Designing an antibody against an Azohydromonas JAB domain-containing protein

The target is a JAB domain-containing protein from Azohydromonas, possibly a single domain of it: MSYMDLCRLSAEQLEALVLDPPGPGCELKGSDPGLLRLLPCGDAERSSRLRQVLCAAHELLVRVAHQSVVGRQLLDEPARVRTFLRVHFTGSDRLTLLVVFLDSRMRVIAAENMFAGSTCQLTVYAREVVKRALELGCVAVFTAHNRPGSDDTTPAAGEVQGIHTVRAALARVDIQVLEHYVVAGMEVVSISQPALP

The starting antibody Fv, numbered sequentially along each chain: VH: EVQLVESGGGLVQPGGSLRLSCAASGLSLKYSIMSWVRQAPGKGLEWVSVFQVGFPPNNADSVKGRFTISRDNSKNTLYLQMNSLRAEDTAVYYCAREGDSDGFDVWGQGTTVTVSS VL: DIQMTQSPSSLSASVGDRVTITCRASQSIDSRLNWYQQKPGKAPKLLIYAASSLQSGVPSRFSGSGSGTDFTLTISSLQPEDFAIYYCQEDYEPNRKATFGPGTKVDIK

Co-folded model of the target and the binder:
Amino acid sequence: MSYMDLCRLSAEQLEALVLDPPGPGCELKGSDPGLLRLLPCGDAERSSRLRQVLCAAHELLVRVAHQSVVGRQLLDEPARVRTFLRVHFTGSDRLTLLVVFLDSRMRVIAAENMFAGSTCQLTVYAREVVKRALELGCVAVFTAHNRPGSDDTTPAAGEVQGIHTVRAALARVDIQVLEHYVVAGMEVVSISQPALP
Amino acid sequence: EVQLVESGGGLVQPGGSLRLSCAASGLSLKYSIMSWVRQAPGKGLEWVSVFQVGFPPNNADSVKGRFTISRDNSKNTLYLQMNSLRAEDTAVYYCAREGDSDGFDVWGQGTTVTVSS
Amino acid sequence: DIQMTQSPSSLSASVGDRVTITCRASQSIDSRLNWYQQKPGKAPKLLIYAASSLQSGVPSRFSGSGSGTDFTLTISSLQPEDFAIYYCQEDYEPNRKATFGPGTKVDIK
Repeated sequence: MSYMDLCRLSAEQLEALVLDPPGPGCELKGSDPGLLRLLPCGDAERSSRLRQVLCAAHELLVRVAHQSVVGRQLLDEPARVRTFLRVHFTGSDRLTLLVVFLDSRMRVIAAENMFAGSTCQLTVYAREVVKRALELGCVAVFTAHNRPGSDDTTPAAGEVQGIHTVRAALARVDIQVLEHYVVAGMEVVSISQPALP
Repeated sequence: EVQLVESGGGLVQPGGSLRLSCAASGLSLKYSIMSWVRQAPGKGLEWVSVFQVGFPPNNADSVKGRFTISRDNSKNTLYLQMNSLRAEDTAVYYCAREGDSDGFDVWGQGTTVTVSS
Repeated sequence: DIQMTQSPSSLSASVGDRVTITCRASQSIDSRLNWYQQKPGKAPKLLIYAASSLQSGVPSRFSGSGSGTDFTLTISSLQPEDFAIYYCQEDYEPNRKATFGPGTKVDIK
């Protein structure tokens, strides 16, 4: 049996992997490639076990970080936004879109990765973003994406097009995208602020 | 880290006007729920006005039609425009943020307004 | 509009005493009540929110209880730094209106 997608496991299943990991020779499949780059390639069973434990522990830490903001206002404190987004995208080597769903008091209902493409192209399934927004009953969102392997926070045209697609889709159901953030390296920049293009 | 600093208080005659400012640091006023709260000498706290993006401003009945709350996002500054001032408007004016708790968890140090002839 | 009252209007107590302050709303406000401490010449400081939740950084000797119309702030063992005026405040009304109680002054004997 191969490893399951760690982001789909329950907290109990992840805790079991950390506390009582599978025996030697098991490896993670479908795991976040960014975290796996911290481990030696082609190493023995010890390296495979370590990779599994680190990946599961990292997923638990990300879930704790998300849980710490649920029910809280986040956008009103830029330093808190930057810290949250850095933690969220740390170790990710795929271009990924995060959508943070907000209630009427700008409190976080949920923070979820939506599908994203590769290279400088942000591919989104607008139908899925709208469906999730309606399921959660949010009134607004903010969004963010990373630029893996780049220190440049200026988004490419394909990334901008993806952002506009999400904004347009949500506008049809009266849900505003309040801010969009670009994460590159350790930098977090809002592109909704006045800046040179 | 998060700080609010009020300014613009002073002595003004009845019927006059004054604009209070509240400069924020560590806090984005664009997305904050912000209020003005005042305290007359020797008296308790009185809520005056509130601003939240996406909602019309709301004012206490005692100041409705005379006071206007506004903000300038580029300066990250909240304002209270006070017109037709009366002696009973004499107070220390605080700006305050409604946080996660729905309580006022960040306050400035206040600015004093004195309305007398 | 909701009217808030507090009892007593003032009190004197010794260090180590248990102090109880009450707040009453003119109608049910569920648990939407906050408590503030204000020292002379200073801005208020939030102590308790949602009737019973302790704000970060506030000593555990402070506690709140109640729901509906009757609320209580308790200081389990009064300290010299607790000399202040204490205000309750409702956040129940729509459009972010807020009403404060008249305050309770706590003097240290």

All structures and effects on binding described here are computed predictions, not laboratory measurements.

Is heavy Tyr31Trp + Asp100Glu worth making?

Result: Probably not; binding is predicted to fall. In the starting design, heavy Tyr31 lies against target Leu75, Leu178 and Glu179, hydrogen-bonding to Glu179 and the Leu178 backbone. Heavy Asp100 forms salt bridges with target Arg72 and Arg80. The mutant cannot be placed reliably on the target. Tryptophan is bulkier and lacks tyrosine's hydroxyl, which may matter, but either replacement could be responsible.

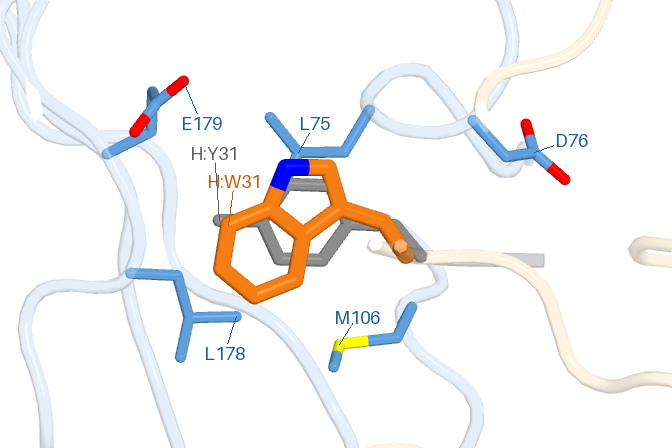
Heavy Tyr31Trp, with the old side chain gray, the new one orange, and target residues including Leu75, Leu178 and Glu179 blue. Throughout, dashed lines are the polar contacts of just the one model drawn; the text counts only contacts that most of the models share.

How would you categorise heavy Ser28Asn + light Asp91Ser: affinity-enhancing, affinity-reducing or affinity-neutral?

Result: Affinity-enhancing, by prediction, so this mutant becomes the incumbent, the design on which further replacements are made. Heavy Asn28 keeps serine's backbone hydrogen bond to target Asp76 and its fit against Asp76 and Pro78. Light position 91 makes no lasting contact in either form. Light Arg32 no longer sits near target Arg105, which may ease repulsion between positive charges, though neither replacement can be credited alone.

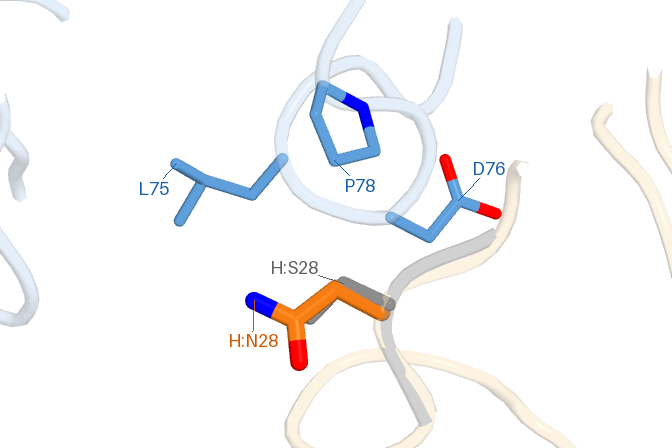
Heavy Ser28Asn beside target Leu75, Asp76 and Pro78.

A colleague thinks heavy Lys30Arg + Tyr31Arg + Arg97Lys binds more poorly than the incumbent. Do you agree?

Result: Yes, predicted binding is far weaker, and no dependable pose emerges. Arginine at heavy 31 would put a charge where an aromatic ring meets the target's leucines. Lysine at heavy 97 stays positive but may not reproduce arginine's salt bridges to target Asp76 and Glu77.

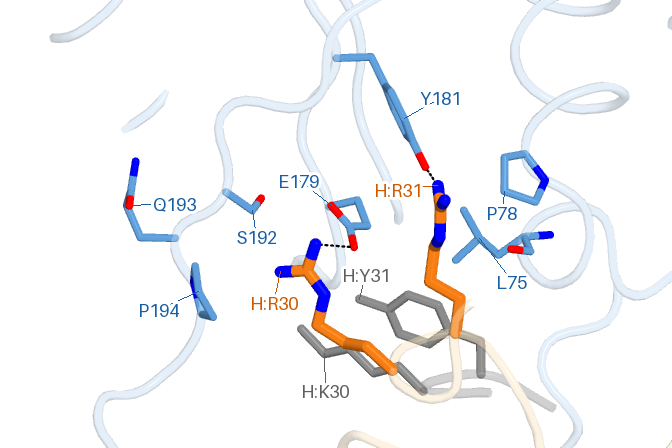
Heavy Tyr31Arg + Lys30Arg near target Leu75, Pro78, Glu179 and Tyr181.

Would heavy Asn28Thr + Glu98Asp pay off?

Result: Not for binding; little change is expected, and the incumbent stays. Heavy Thr28 loses contact with target Pro78 but keeps the hydrogen bond to Asp76, which needs only backbone atoms. Heavy Asp98, though shorter than glutamate, still pairs with target Arg105 and adds a backbone hydrogen bond to Gln73.

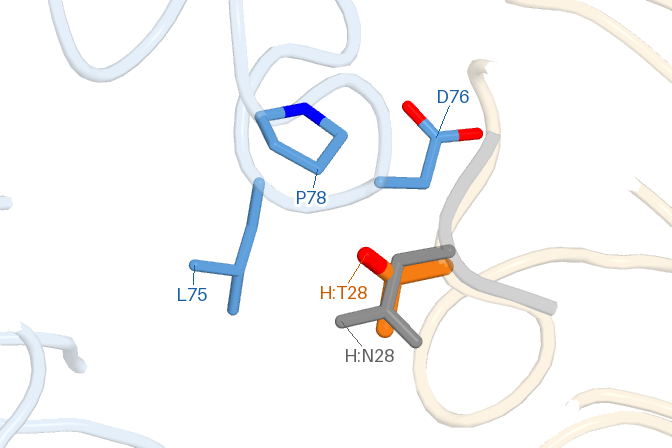
Heavy Asn28Thr beside target Leu75, Asp76 and Pro78.

Is heavy Asp100Glu + light Pro94Ser enhancing, reducing or neutral for affinity?

Result: Neutral, as modelled, and it is not kept. Heavy Glu100 preserves the salt bridges to target Arg72 and Arg80, suggesting room for a longer acid. Its backbone gains a hydrogen bond to target Arg107, while heavy Gly99 loses one to target Gln73. Neither residue at light 94 steadily engages the target.

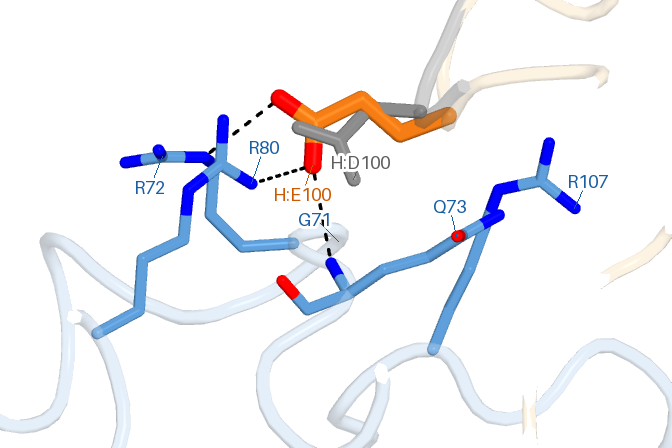
Heavy Asp100Glu among target Arg72, Gln73, Arg80 and Arg107.

Is it true, as a colleague suspects, that heavy Leu27Ile + Tyr31Leu + Ser32Asn weakens binding?

Result: Yes, the predicted loss is large. In the incumbent, heavy Leu27 rests against target Asp76, which heavy Ser32 just grazes. The mutant has no trustworthy pose to compare. Leucine at heavy 31 cannot supply tyrosine's side-chain hydrogen bonds, a plausible contributor.

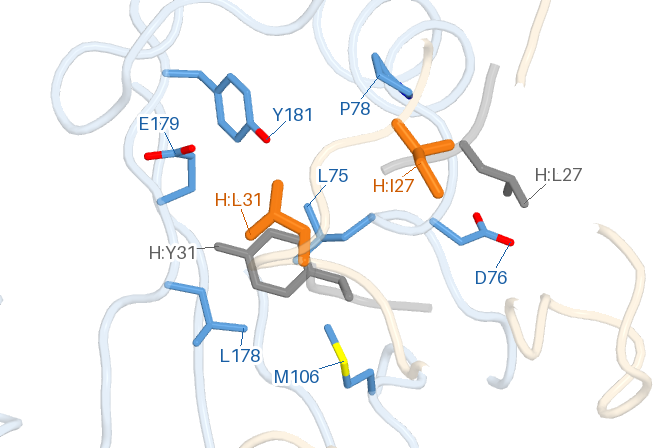
Heavy Tyr31Leu + Leu27Ile near target Leu75, Asp76, Leu178 and Glu179.

Suppose you are considering heavy Asn28Trp + Ser32Lys + Asp102Tyr. Is it worthwhile?

Result: Probably not; binding is predicted to fall sharply, and the mutant's placement is uncertain. Heavy Asp102 bridges target Arg105 and Arg107 through a negative charge that tyrosine lacks. The larger side chains at heavy 28 and 32 might also crowd target Asp76.

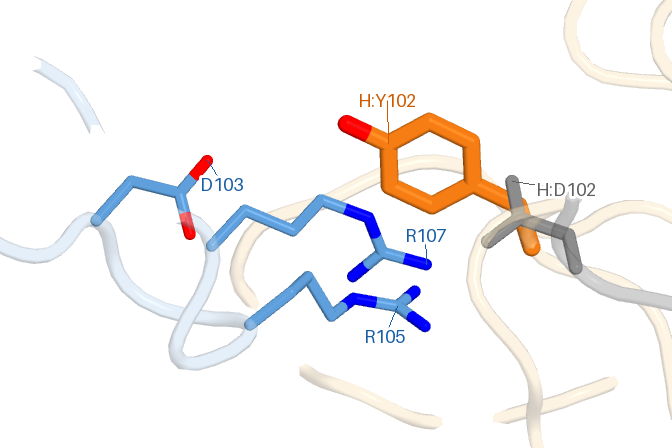
Heavy Asp102Tyr beside target Asp103, Arg105 and Arg107.

Where does heavy Leu27Asn + Lys30His belong: enhancing, reducing or neutral?

Result: Strongly affinity-reducing in the prediction. Heavy Leu27, which leans on target Asp76, turns polar, while heavy Lys30, only brushing target Glu179 in the incumbent, becomes a mostly uncharged residue. With no credible pose for the mutant, the contacts cannot settle the cause.

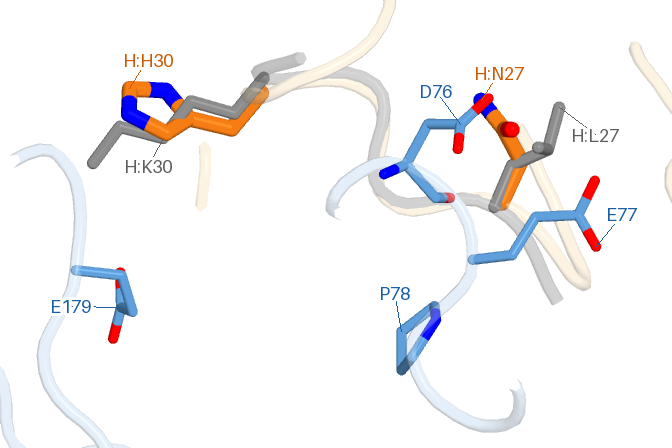
Heavy Leu27Asn + Lys30His near target Asp76, Glu77, Pro78 and Glu179.

A colleague expects heavy Gly26Ala + Ser32Ala + Ile33Val to bind less well than the incumbent. What is your opinion?

Result: It is predicted to bind more strongly and becomes the incumbent. These positions only skim the target before and after. Heavy Gly99 even loses its hydrogen bond to target Gln73, and light Arg32 is again near target Arg105, so the contacts do not explain the gain. The small side chains may help shape the first heavy-chain binding loop.

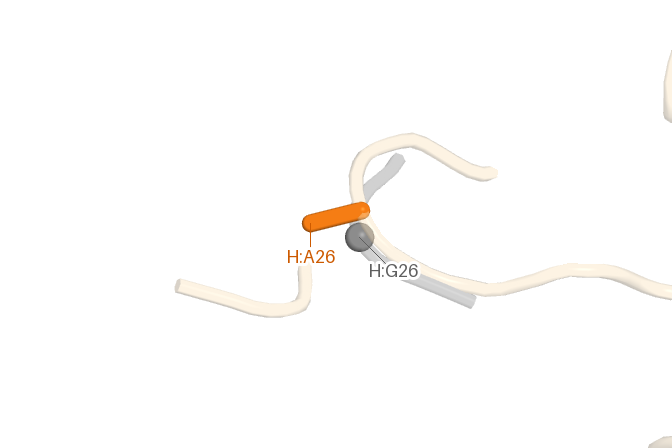
Heavy Gly26Ala, with no target residue near enough to draw.

Is there anything to gain from heavy Phe55Tyr + Asp100Glu?

Result: Not in binding; no real change is expected, so the incumbent stands. Either ring at heavy 55 makes only glancing contact with target Ser104. Heavy Glu100 keeps the salt bridge to target Arg80 and restores one to Arg72 that this incumbent lacks, but heavy Arg97 comes near target Arg80, perhaps offsetting that.

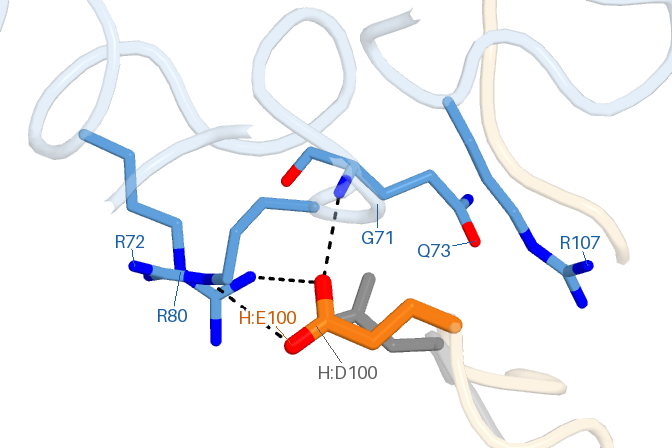
Heavy Asp100Glu with target Arg72, Gln73, Arg80 and Arg107.

Would you class heavy Asn28Thr + Tyr31Ile as enhancing, reducing or neutral?

Result: Affinity-reducing, by a wide computed margin. Heavy Ile31 still meets target Leu75, Asp76 and Leu178, but the hydrogen bonds to Leu178 and Glu179 disappear. Heavy Thr28 again gives up target Pro78. Since threonine is tolerated there in an earlier mutant, losing tyrosine is the likelier cause.

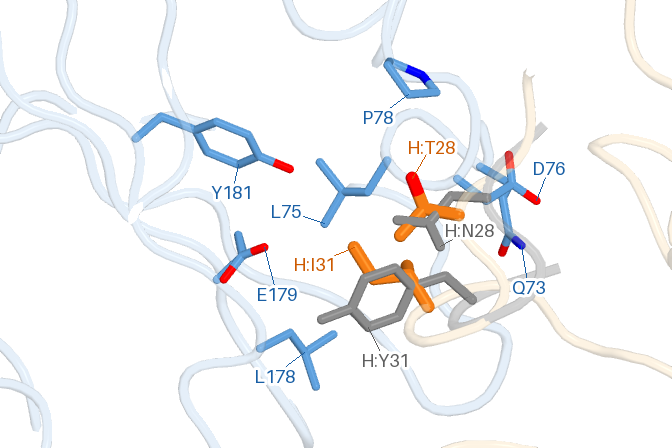
Heavy Tyr31Ile + Asn28Thr near target Leu75, Asp76, Pro78, Leu178 and Glu179.

Does heavy Tyr31Ala + heavy Ser101Tyr + light Arg96Gly bind more poorly, as a colleague believes?

Result: Yes, modelled binding is weaker. Heavy Ala31 reaches target Leu75 and Asp76 but not Leu178 or Glu179. Heavy Tyr101 finds no stable partner, and heavy Asp100 loses its salt bridge to target Arg80. Light Gly96 removes both a contact and a like charge beside target Arg105; any relief seems too small to compensate.

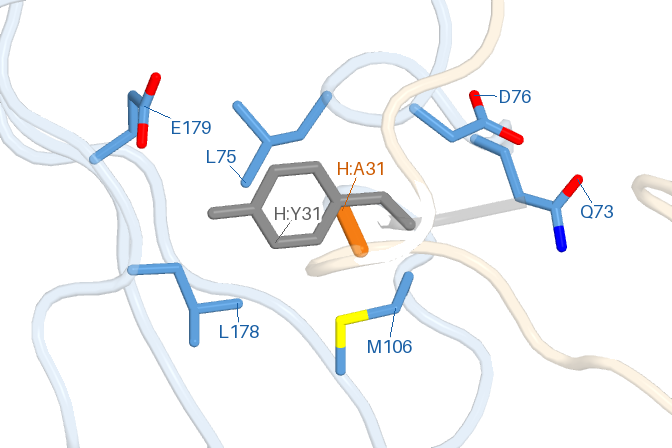
Heavy Tyr31Ala with target Leu75, Asp76, Leu178 and Glu179.

Is heavy Leu27Met + Asp102Glu worth a try?

Result: Probably not; a steep drop in binding is predicted. Heavy Glu102 retains the salt bridges to target Arg105 and Arg107, but heavy Met27 only grazes target Asp76, where leucine sits snugly. Heavy Val2 also loses target Glu77, and heavy Asp100 loses target Arg80. Either longer side chain might shift the fit.

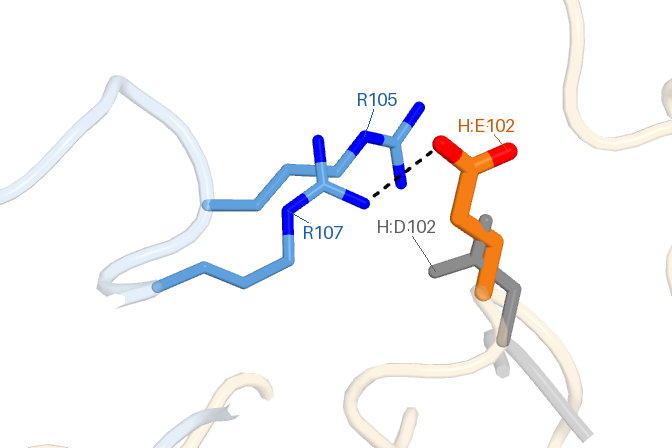
Heavy Asp102Glu beside target Arg105 and Arg107.

Which category fits heavy Val53Lys + Glu98Thr: enhancing, reducing or neutral?

Result: Affinity-enhancing, as predicted, making it the incumbent. Heavy Lys53 just reaches target Gln176 and Leu178, whereas valine has no regular contact. Heavy Glu98 has already lost its salt bridge in the preceding incumbent, and threonine is likewise unengaged. Heavy Phe55 settles against target Ser104, and light Arg32 is no longer near target Arg105, so the benefit may be indirect.

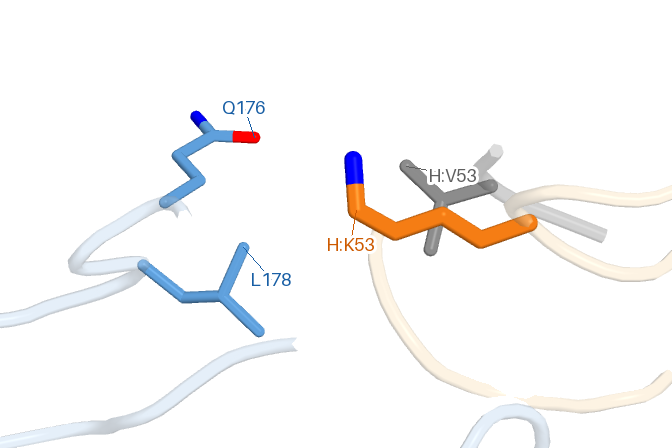
Heavy Val53Lys near target Gln176 and Leu178.

This mutant is the best overall, with predicted binding far better than the start. It carries heavy Gly26Ala + Ser28Asn + Ser32Ala + Ile33Val + Val53Lys + Glu98Thr and light Asp91Ser: VH: EVQLVESGGGLVQPGGSLRLSCAASALNLKYAVMSWVRQAPGKGLEWVSVFQKGFPPNNADSVKGRFTISRDNSKNTLYLQMNSLRAEDTAVYYCARTGDSDGFDVWGQGTTVTVSS VL: DIQMTQSPSSLSASVGDRVTITCRASQSIDSRLNWYQQKPGKAPKLLIYAASSLQSGVPSRFSGSGSGTDFTLTISSLQPEDFAIYYCQESYEPNRKATFGPGTKVDIK

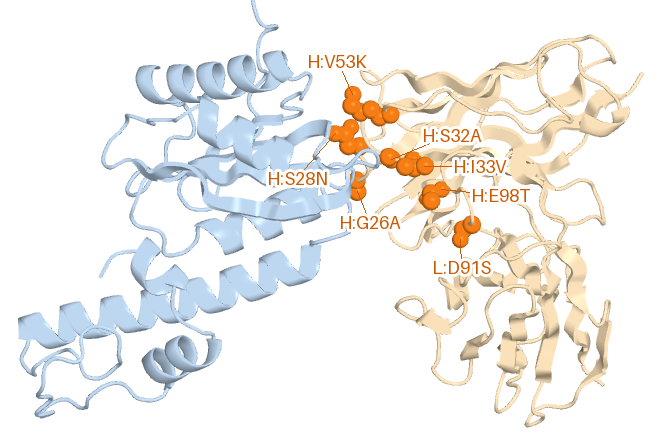
The final complex, with the target pale blue, the binder pale orange and side chains that differ from the start as orange spheres.

The predictions favor an interface carried by the heavy chain. Heavy 31 suits tyrosine, its ring against target Leu75 and Leu178 and its hydroxyl bonding to Glu179 and the Leu178 backbone. Every mutant replacing it fares worse, although each has other replacements too. Target Asp76 is held by heavy Leu27 and the backbone of heavy 28, where asparagine or threonine fits.

They also favor complementary charges: heavy Arg97 for target Asp76 and Glu77, heavy Lys30 for target Glu179, either acid at heavy 100 for target Arg72 and Arg80, and heavy Asp102 for target Arg105 and Arg107. Predicted gains come from grouped replacements around this core, including small side chains at heavy 26, 32 and 33. Avoid replacing heavy Tyr31 or Leu27, and be wary of disturbing the core charge pairs, even with a side chain of the same charge.